# Reading mutations in a minibinder against MmoB/DmpM

Target, the monooxygenase component MmoB/DmpM from Bacillales: MTVDQGQYVGMDLDKNGGPVVDAIVEAIQADNPGVELVDFNVYVKVKSPMKLLLRREKVEEALGRDWSMDELHVFMSSYFGFIEEWDEDHLVIRWNRDN

Starting minibinder, 94 residues: SIKKILEKHGITLEVKYDKKKGTVLFFYDIQGVELSIIVNTLNPDISASHELKINKDIILEFDYRFEGDLLIAIMTYIIKGKEYPLEIIIDLNN

Here is the predicted structure of the unmutated complex.
Amino acid sequence: MTVDQGQYVGMDLDKNGGPVVDAIVEAIQADNPGVELVDFNVYVKVKSPMKLLLRREKVEEALGRDWSMDELHVFMSSYFGFIEEWDEDHLVIRWNRDN
Amino acid sequence: SIKKILEKHGITLEVKYDKKKGTVLFFYDIQGVELSIIVNTLNPDISASHELKINKDIILEFDYRFEGDLLIAIMTYIIKGKEYPLEIIIDLNN
């Protein structure tokens, strides 16, 4: 698979989220090889080539407590890509080419 | 018009504000590539930008900011090197 510079998906996470955002980033890194983090002053941009998977289970493991996928809205200032799935267990964002 | 230019190049955009969830959805179909950009209206202190290379001819730049109760989204379609800016304003009190 060849990934062009414009074919990333991802999200922006508010750094004021502290440990919760750290756990979300860690969860994303665990399941998305090739993920790139771009650190800005007030937010971090998480870019994954073609697909990004975020699992509630991984966030809870990193955080050390229960966490709800619904709480993602508190810290996610934006995202970009095609939402394939967003339920209580998973968020899947992918670059959706018409196949 | 910019609308006709975008249609000529197979570009459509639907915008949906979900006030209950506090999100604005920008749903794009660009020559069969379906992409969403969702902006969280509950974090109005953050402005950000996205640059997405859709294919060899089309780049989408998306910038947003908040001014009071307004979300100001500026999207620039770069089509074969020529820029077509479009501004969308969402009233968050609607």

The site centers on the target strand running from S77 to I83, which pairs with the binder's strand 3 through backbone hydrogen bonds. The binder's strand 4 meets target Y43, K45, F80 and W95, and the loop between these binder strands lies near target D14, V74 and S77.

All structures and binding outcomes here are computer predictions rather than measurements. Each round mutates the current lead, the best design so far, and is judged against it.

## Round 1: N43L

Q: Binder loop residue N43 hydrogen-bonds to the backbone of target V74. Is N43L a gain or a loss for binding?

A: A large predicted gain. L43 gives up that bond and rests against target F75 and S77, suggesting that nonpolar contact is worth more here. N43L is carried forward.

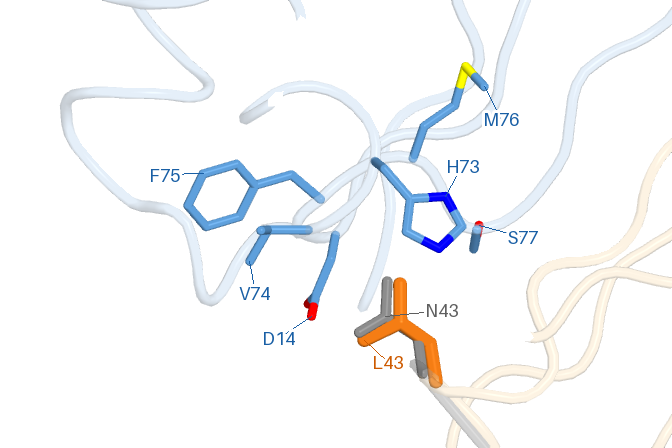
N43L, with the old side chain gray, the new one orange, and target residues including V74, F75 and S77 blue. Each close-up shows one of several predicted models, with close polar atoms joined by dashes; the discussion ignores those that don't recur across predictions.

## Round 2: L35K

Q: In binder strand 3, L35 lies against target G81 and W95. Is L35K an upgrade?

A: No, a steep predicted downgrade. The variant has no reliable bound model, so its contacts are unknown. Burying a charge in a nonpolar spot is a plausible cause.

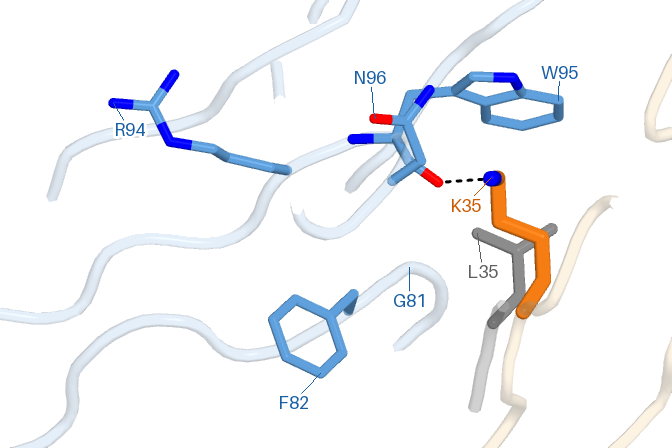
L35K near target G81, F82 and W95.

## Round 3: I54V

Q: I54, in binder strand 4, touches target W95 and makes a backbone hydrogen bond to target Q7. Would I regret ordering I54V?

A: Probably; predicted binding gets worse. The bond survives, but the W95 contact disappears, and binder L35 leaves target G81. Valine seems too short to reach the tryptophan.

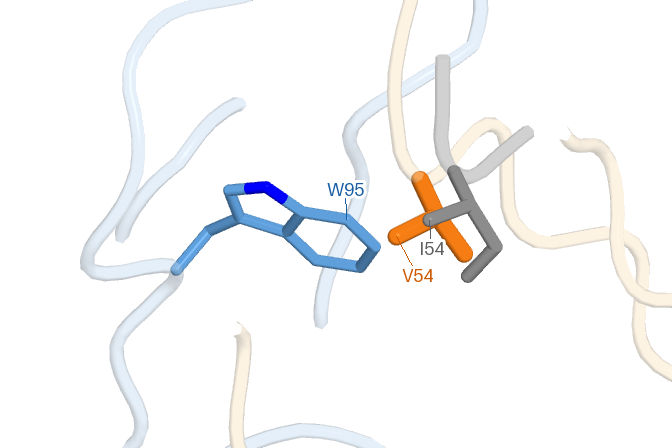
I54V beside target W95.

## Round 4: I46K

Q: Binder loop residue I46 sits against target D14, Y43 and S77. Is I46K a gain or a loss?

A: A heavy predicted loss. K46 forms a salt bridge with D14 and keeps S77 but loses Y43, while binder L43 loses target F75. The charge pair apparently cannot replace packing against two aromatic residues.

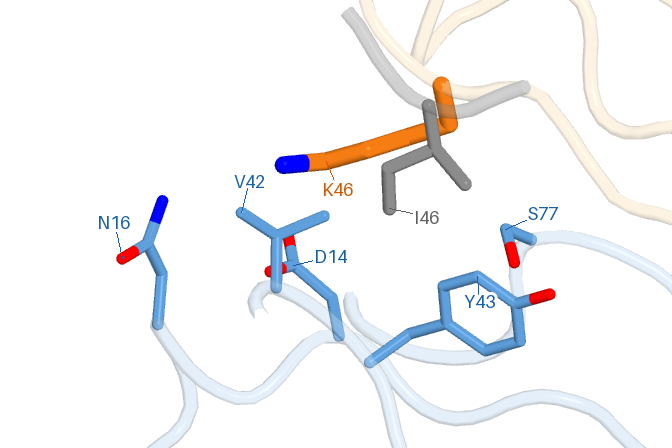
I46K with target D14, Y43 and S77.

## Round 5: S47W

Q: S47, in the same binder loop, only grazes target Y43. Is S47W an upgrade?

A: No, a computed downgrade. Tryptophan also just brushes Y43, so its bulk adds no real packing. Binder E34 gains a backbone hydrogen bond to target N96, and the contacts leave the decline unexplained.

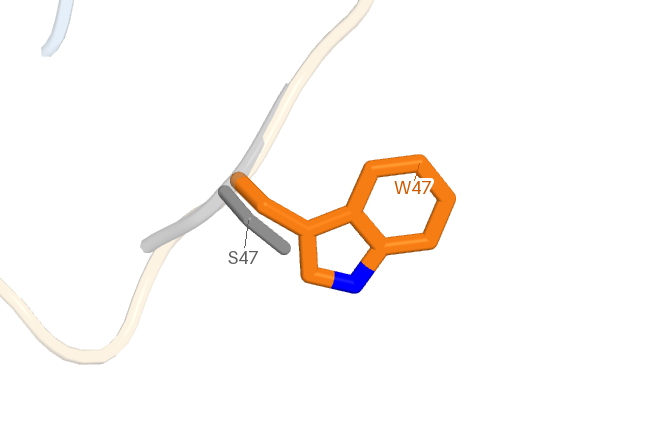
S47W, with no target residue near enough to draw.

## Round 6: I46M and H50R

Q: Binder I46 touches target D14, Y43 and S77. H50, in binder strand 4, hydrogen-bonds to target K45 and S78 and leans on F80. Would I regret ordering I46M with H50R?

A: Probably; modelled binding gets much worse. M46 keeps the same partners, but binder L43 loses target F75. R50 retains S78 and F80 and forms a salt bridge with target D12, yet brings positive charge close to K45. Repulsion may contribute, though neither mutation is tested alone.

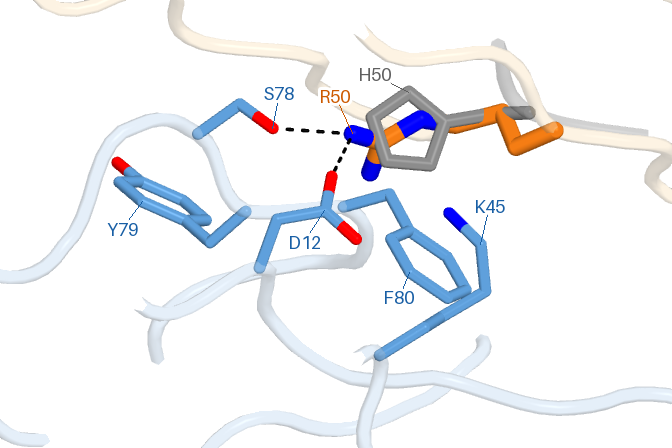
H50R among target D12, K45, S78 and F80.

## Round 7: V33L

Q: V33, in binder strand 3, contacts target W95. Is V33L a gain or a loss?

A: A loss, by prediction. L33 reaches target N96 and R97 as well as W95, so the contacts offer no clear cause. Valine's stronger preference for strands may matter.

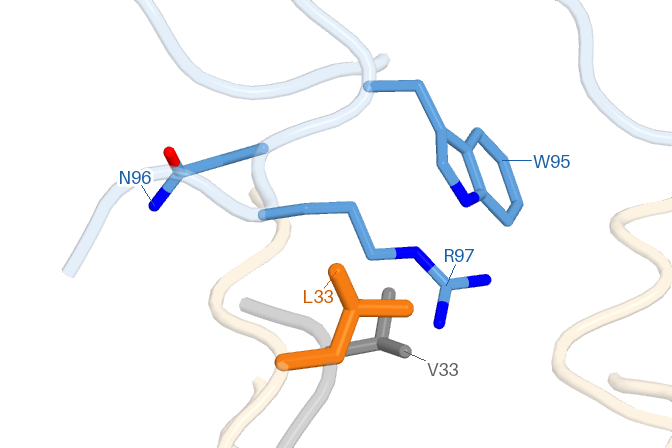
V33L beside target W95, N96 and R97.

## Round 8: I37R

Q: I37, in binder strand 3, rests on target F80. Is I37R an upgrade?

A: No, a severe predicted downgrade. R37 still touches F80, and binder S36 and K53 gain contacts. However, binder L43 and L52 lose target F75 and F80 respectively, and binder H50 loses its bond to target S78. The long, charged side chain probably unsettles the surrounding interface.

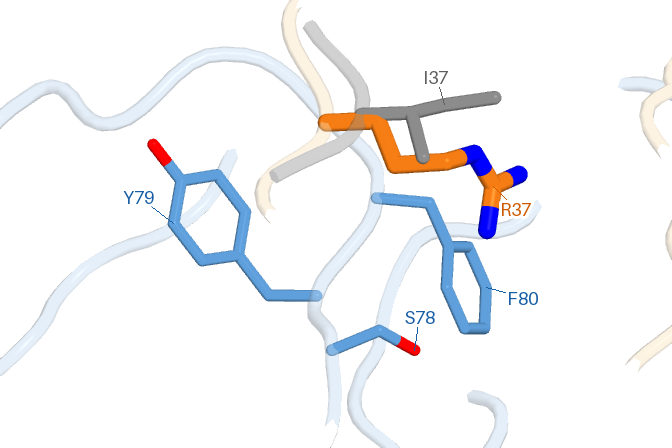
I37R with target S78, Y79 and F80.

## Round 9: D29S

Q: D29, in binder strand 2, has no lasting contact with the target. Would I regret ordering D29S?

A: Not really; predicted binding is about the same. Serine finds no steady partner either, which likely explains the result. The current lead keeps D29.

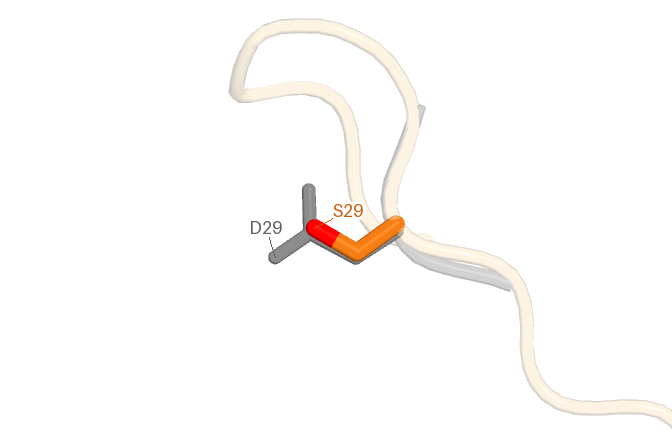
D29S, with no target residue within drawing range.

## Round 10: L43I and I46N

Q: In the binder loop, L43 touches target F75 and S77, and I46 touches target D14, Y43 and S77. Is L43I with I46N a gain or a loss?

A: A modelled loss. Binder I43 keeps both partners and adds D14, and binder E34 gains a backbone bond to target N96, but N46 holds only S77. Lost packing on target Y43 echoes I46K and may be responsible, although the two mutations cannot be separated.

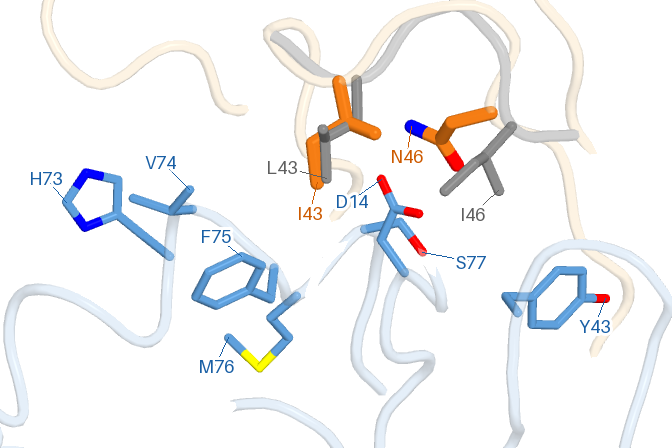
L43I and I46N near target D14, Y43, F75 and S77.

## Round 11: H50K and L52M

Q: In binder strand 4, H50 engages target K45, S78 and F80, while L52 lies against target F80 and W95. Is H50K with L52M an upgrade?

A: No, a predicted downgrade. M52 preserves leucine's contacts. K50, like arginine earlier, pairs with target D12 but trades the K45 hydrogen bond for a nearby like charge. The recurrence points to repulsion without isolating it.

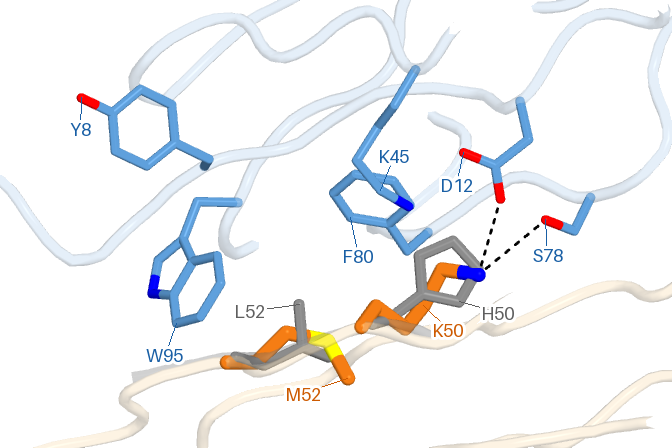
H50K and L52M with target D12, K45, F80 and W95.

## Round 12: V39K and S47A

Q: V39, in binder strand 3, skims target S77 and S78, and binder loop residue S47 brushes target Y43. Would I regret ordering V39K with S47A?

A: Probably; computed binding falls sharply. No trustworthy bound arrangement emerges. Lysine may put charge where the strands must fit closely, but S47A could also contribute.

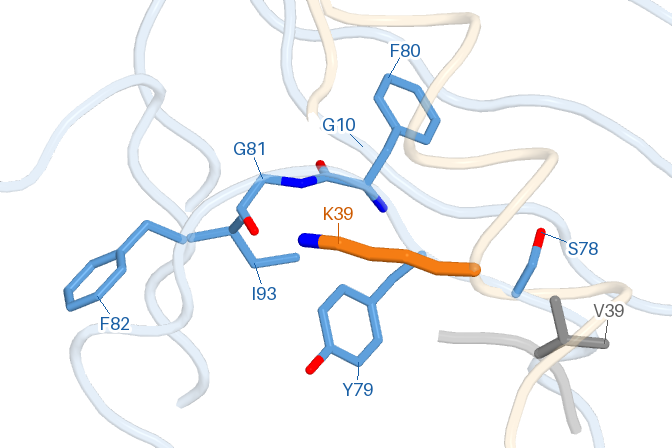
V39K laid onto the earlier design's pose, near target S78, Y79 and F80.

## Round 13: S36M and A48S

Q: S36, in binder strand 3, pairs backbone to backbone with target G81, and A48, in binder strand 4, touches target Y43. Is S36M with A48S a gain or a loss?

A: A predicted gain. Both old contacts persist. M36 adds packing against target F82, while the S48 hydroxyl hydrogen-bonds to target D12, Y43 and K45. Each seems suited to its surroundings, so either or both may help. Both join the current lead.

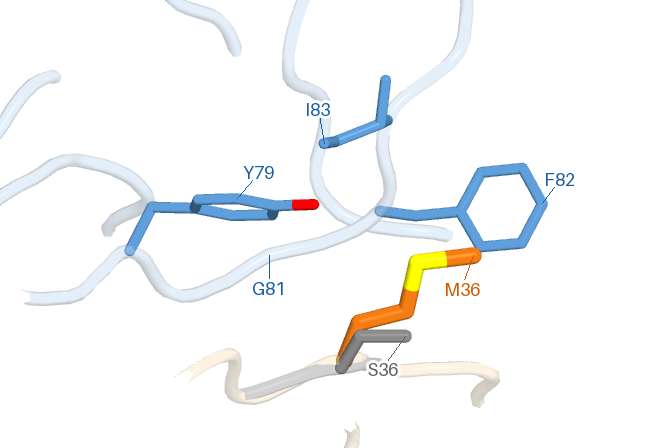
S36M beside target G81, F82 and I83.

## Round 14: L35I

Q: Binder L35, in strand 3, contacts target G81 and W95. Is L35I an upgrade?

A: No, more of a sidegrade in the prediction. I35 keeps W95 and loses G81. Together with L35K, this suggests that nonpolar character matters more than exact shape. L35 stays.

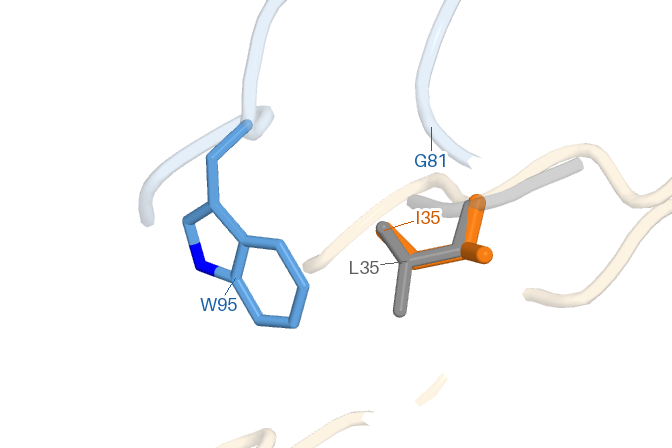
L35I with target G81 and W95.

## Round 15: I38M

Q: I38, in binder strand 3, meets target Y79 through both packing and backbone pairing. Would I regret ordering I38M?

A: No, it greatly improves predicted binding. M38 keeps those interactions, extends onto target M76 and S78, and adds a backbone hydrogen bond to S78. Flexible, unbranched methionine probably reaches surface that isoleucine cannot. I38M is carried forward.

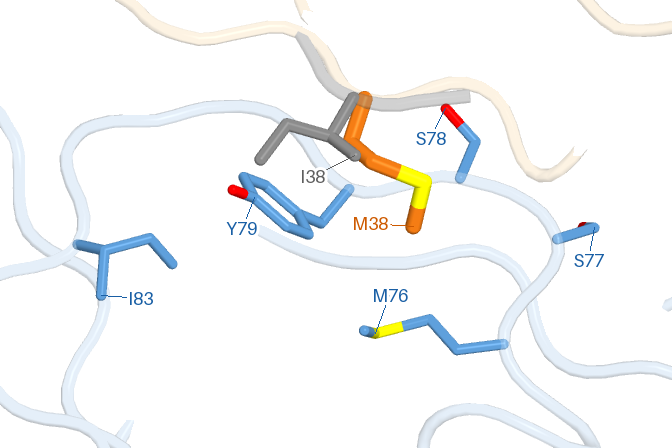
I38M among target M76, S78 and Y79.

## Round 16: N40F

Q: N40, in binder strand 3, hydrogen-bonds to the backbone of target H73 and M76 and pairs with S77. Is N40F a gain or a loss?

A: A large computed loss. F40 keeps the S77 pairing and spreads over target H73, M76, S78, Y79 and W86, but its ring cannot make the amide's hydrogen bonds. Among other shifts, binder M38 loses target M76. Leaving those backbone groups without a partner likely outweighs the added packing.

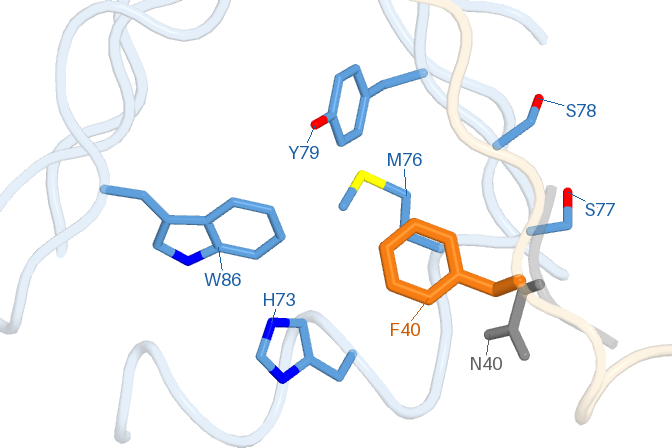
N40F with target H73, M76, S77 and W86.

## Round 17: H50N

Q: Binder H50 hydrogen-bonds to target K45 and S78 and touches F80. Is H50N an upgrade?

A: No, a predicted sidegrade. N50 keeps K45 and F80 and loses the S78 bond. Unlike lysine or arginine, asparagine can accept a hydrogen bond from K45, which may be enough. H50 stays.

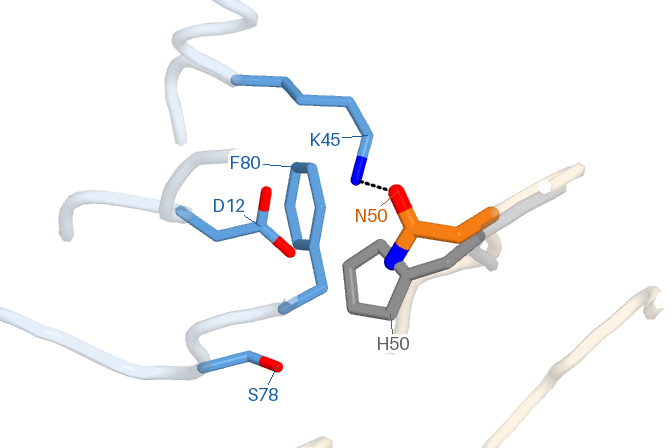
H50N near target K45, S78 and F80.

## Round 18: G32D and L43M

Q: In the binder's loops, G32 grazes target N96 and R97, and L43 now touches target D14, F75 and S77. Would I regret ordering G32D with L43M?

A: Not really; expected binding hardly changes. D32 gains a salt bridge with target R97 and a backbone bond with target D98. M43 keeps F75 and S77 and exchanges D14 for target V74 and M76, while binder F27 reaches target F82. Why these additions bring no benefit is unclear, and neither mutation is kept.

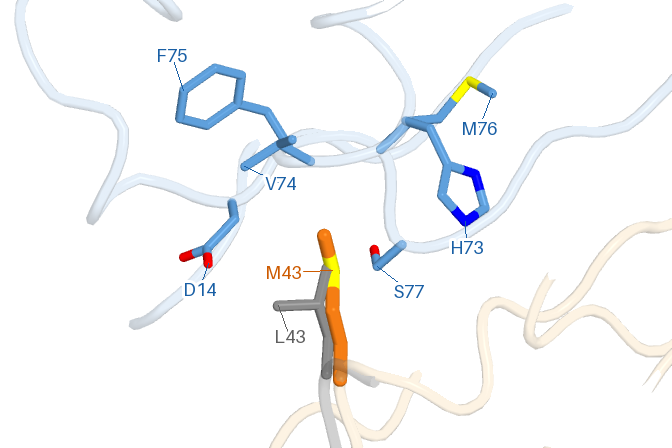
L43M beside target V74, F75, M76 and S77.

## N43L, S36M, A48S and I38M together

The best design overall comes from round 15. It has a confidently modelled interface and is predicted to bind far better than the starting design.

Its sequence: SIKKILEKHGITLEVKYDKKKGTVLFFYDIQGVELMIMVNTLLPDISSSHELKINKDIILEFDYRFEGDLLIAIMTYIIKGKEYPLEIIIDLNN

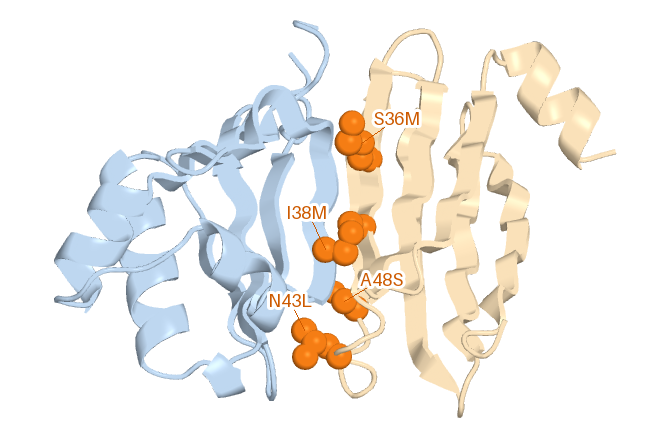
The whole final complex, with the target pale blue, the binder pale orange, and side chains that differ from the start as orange spheres.

## What this target wants from a binder

The predictions favor a binder strand whose positions 36, 38 and 40 pair with the backbone of target G81, Y79 and S77, supported by nonpolar packing. The clearest individual gains come from binder M38, reaching target M76 and S78, and binder L43, against target F75. Binder M36 and S48 are favored as a pair. Valine is preferred to leucine at binder position 33, leucine or isoleucine suits 35, and isoleucine fares best among the residues tried at 37, 46 and 54.

Polar side chains are favored where they have specific partners: asparagine at binder 40 for the backbone of target H73 and M76, and histidine or asparagine at binder 50 for target K45.

The predictions argue against positive charge at binder 35, 37 and 46 and, less certainly because those mutations come in pairs, at 39 and 50. They also discourage phenylalanine at 40, tryptophan at 47 and shortening 54 to valine. A new salt bridge or a wider spread of contacts does not by itself improve predicted binding, especially when existing packing or hydrogen bonds are given up.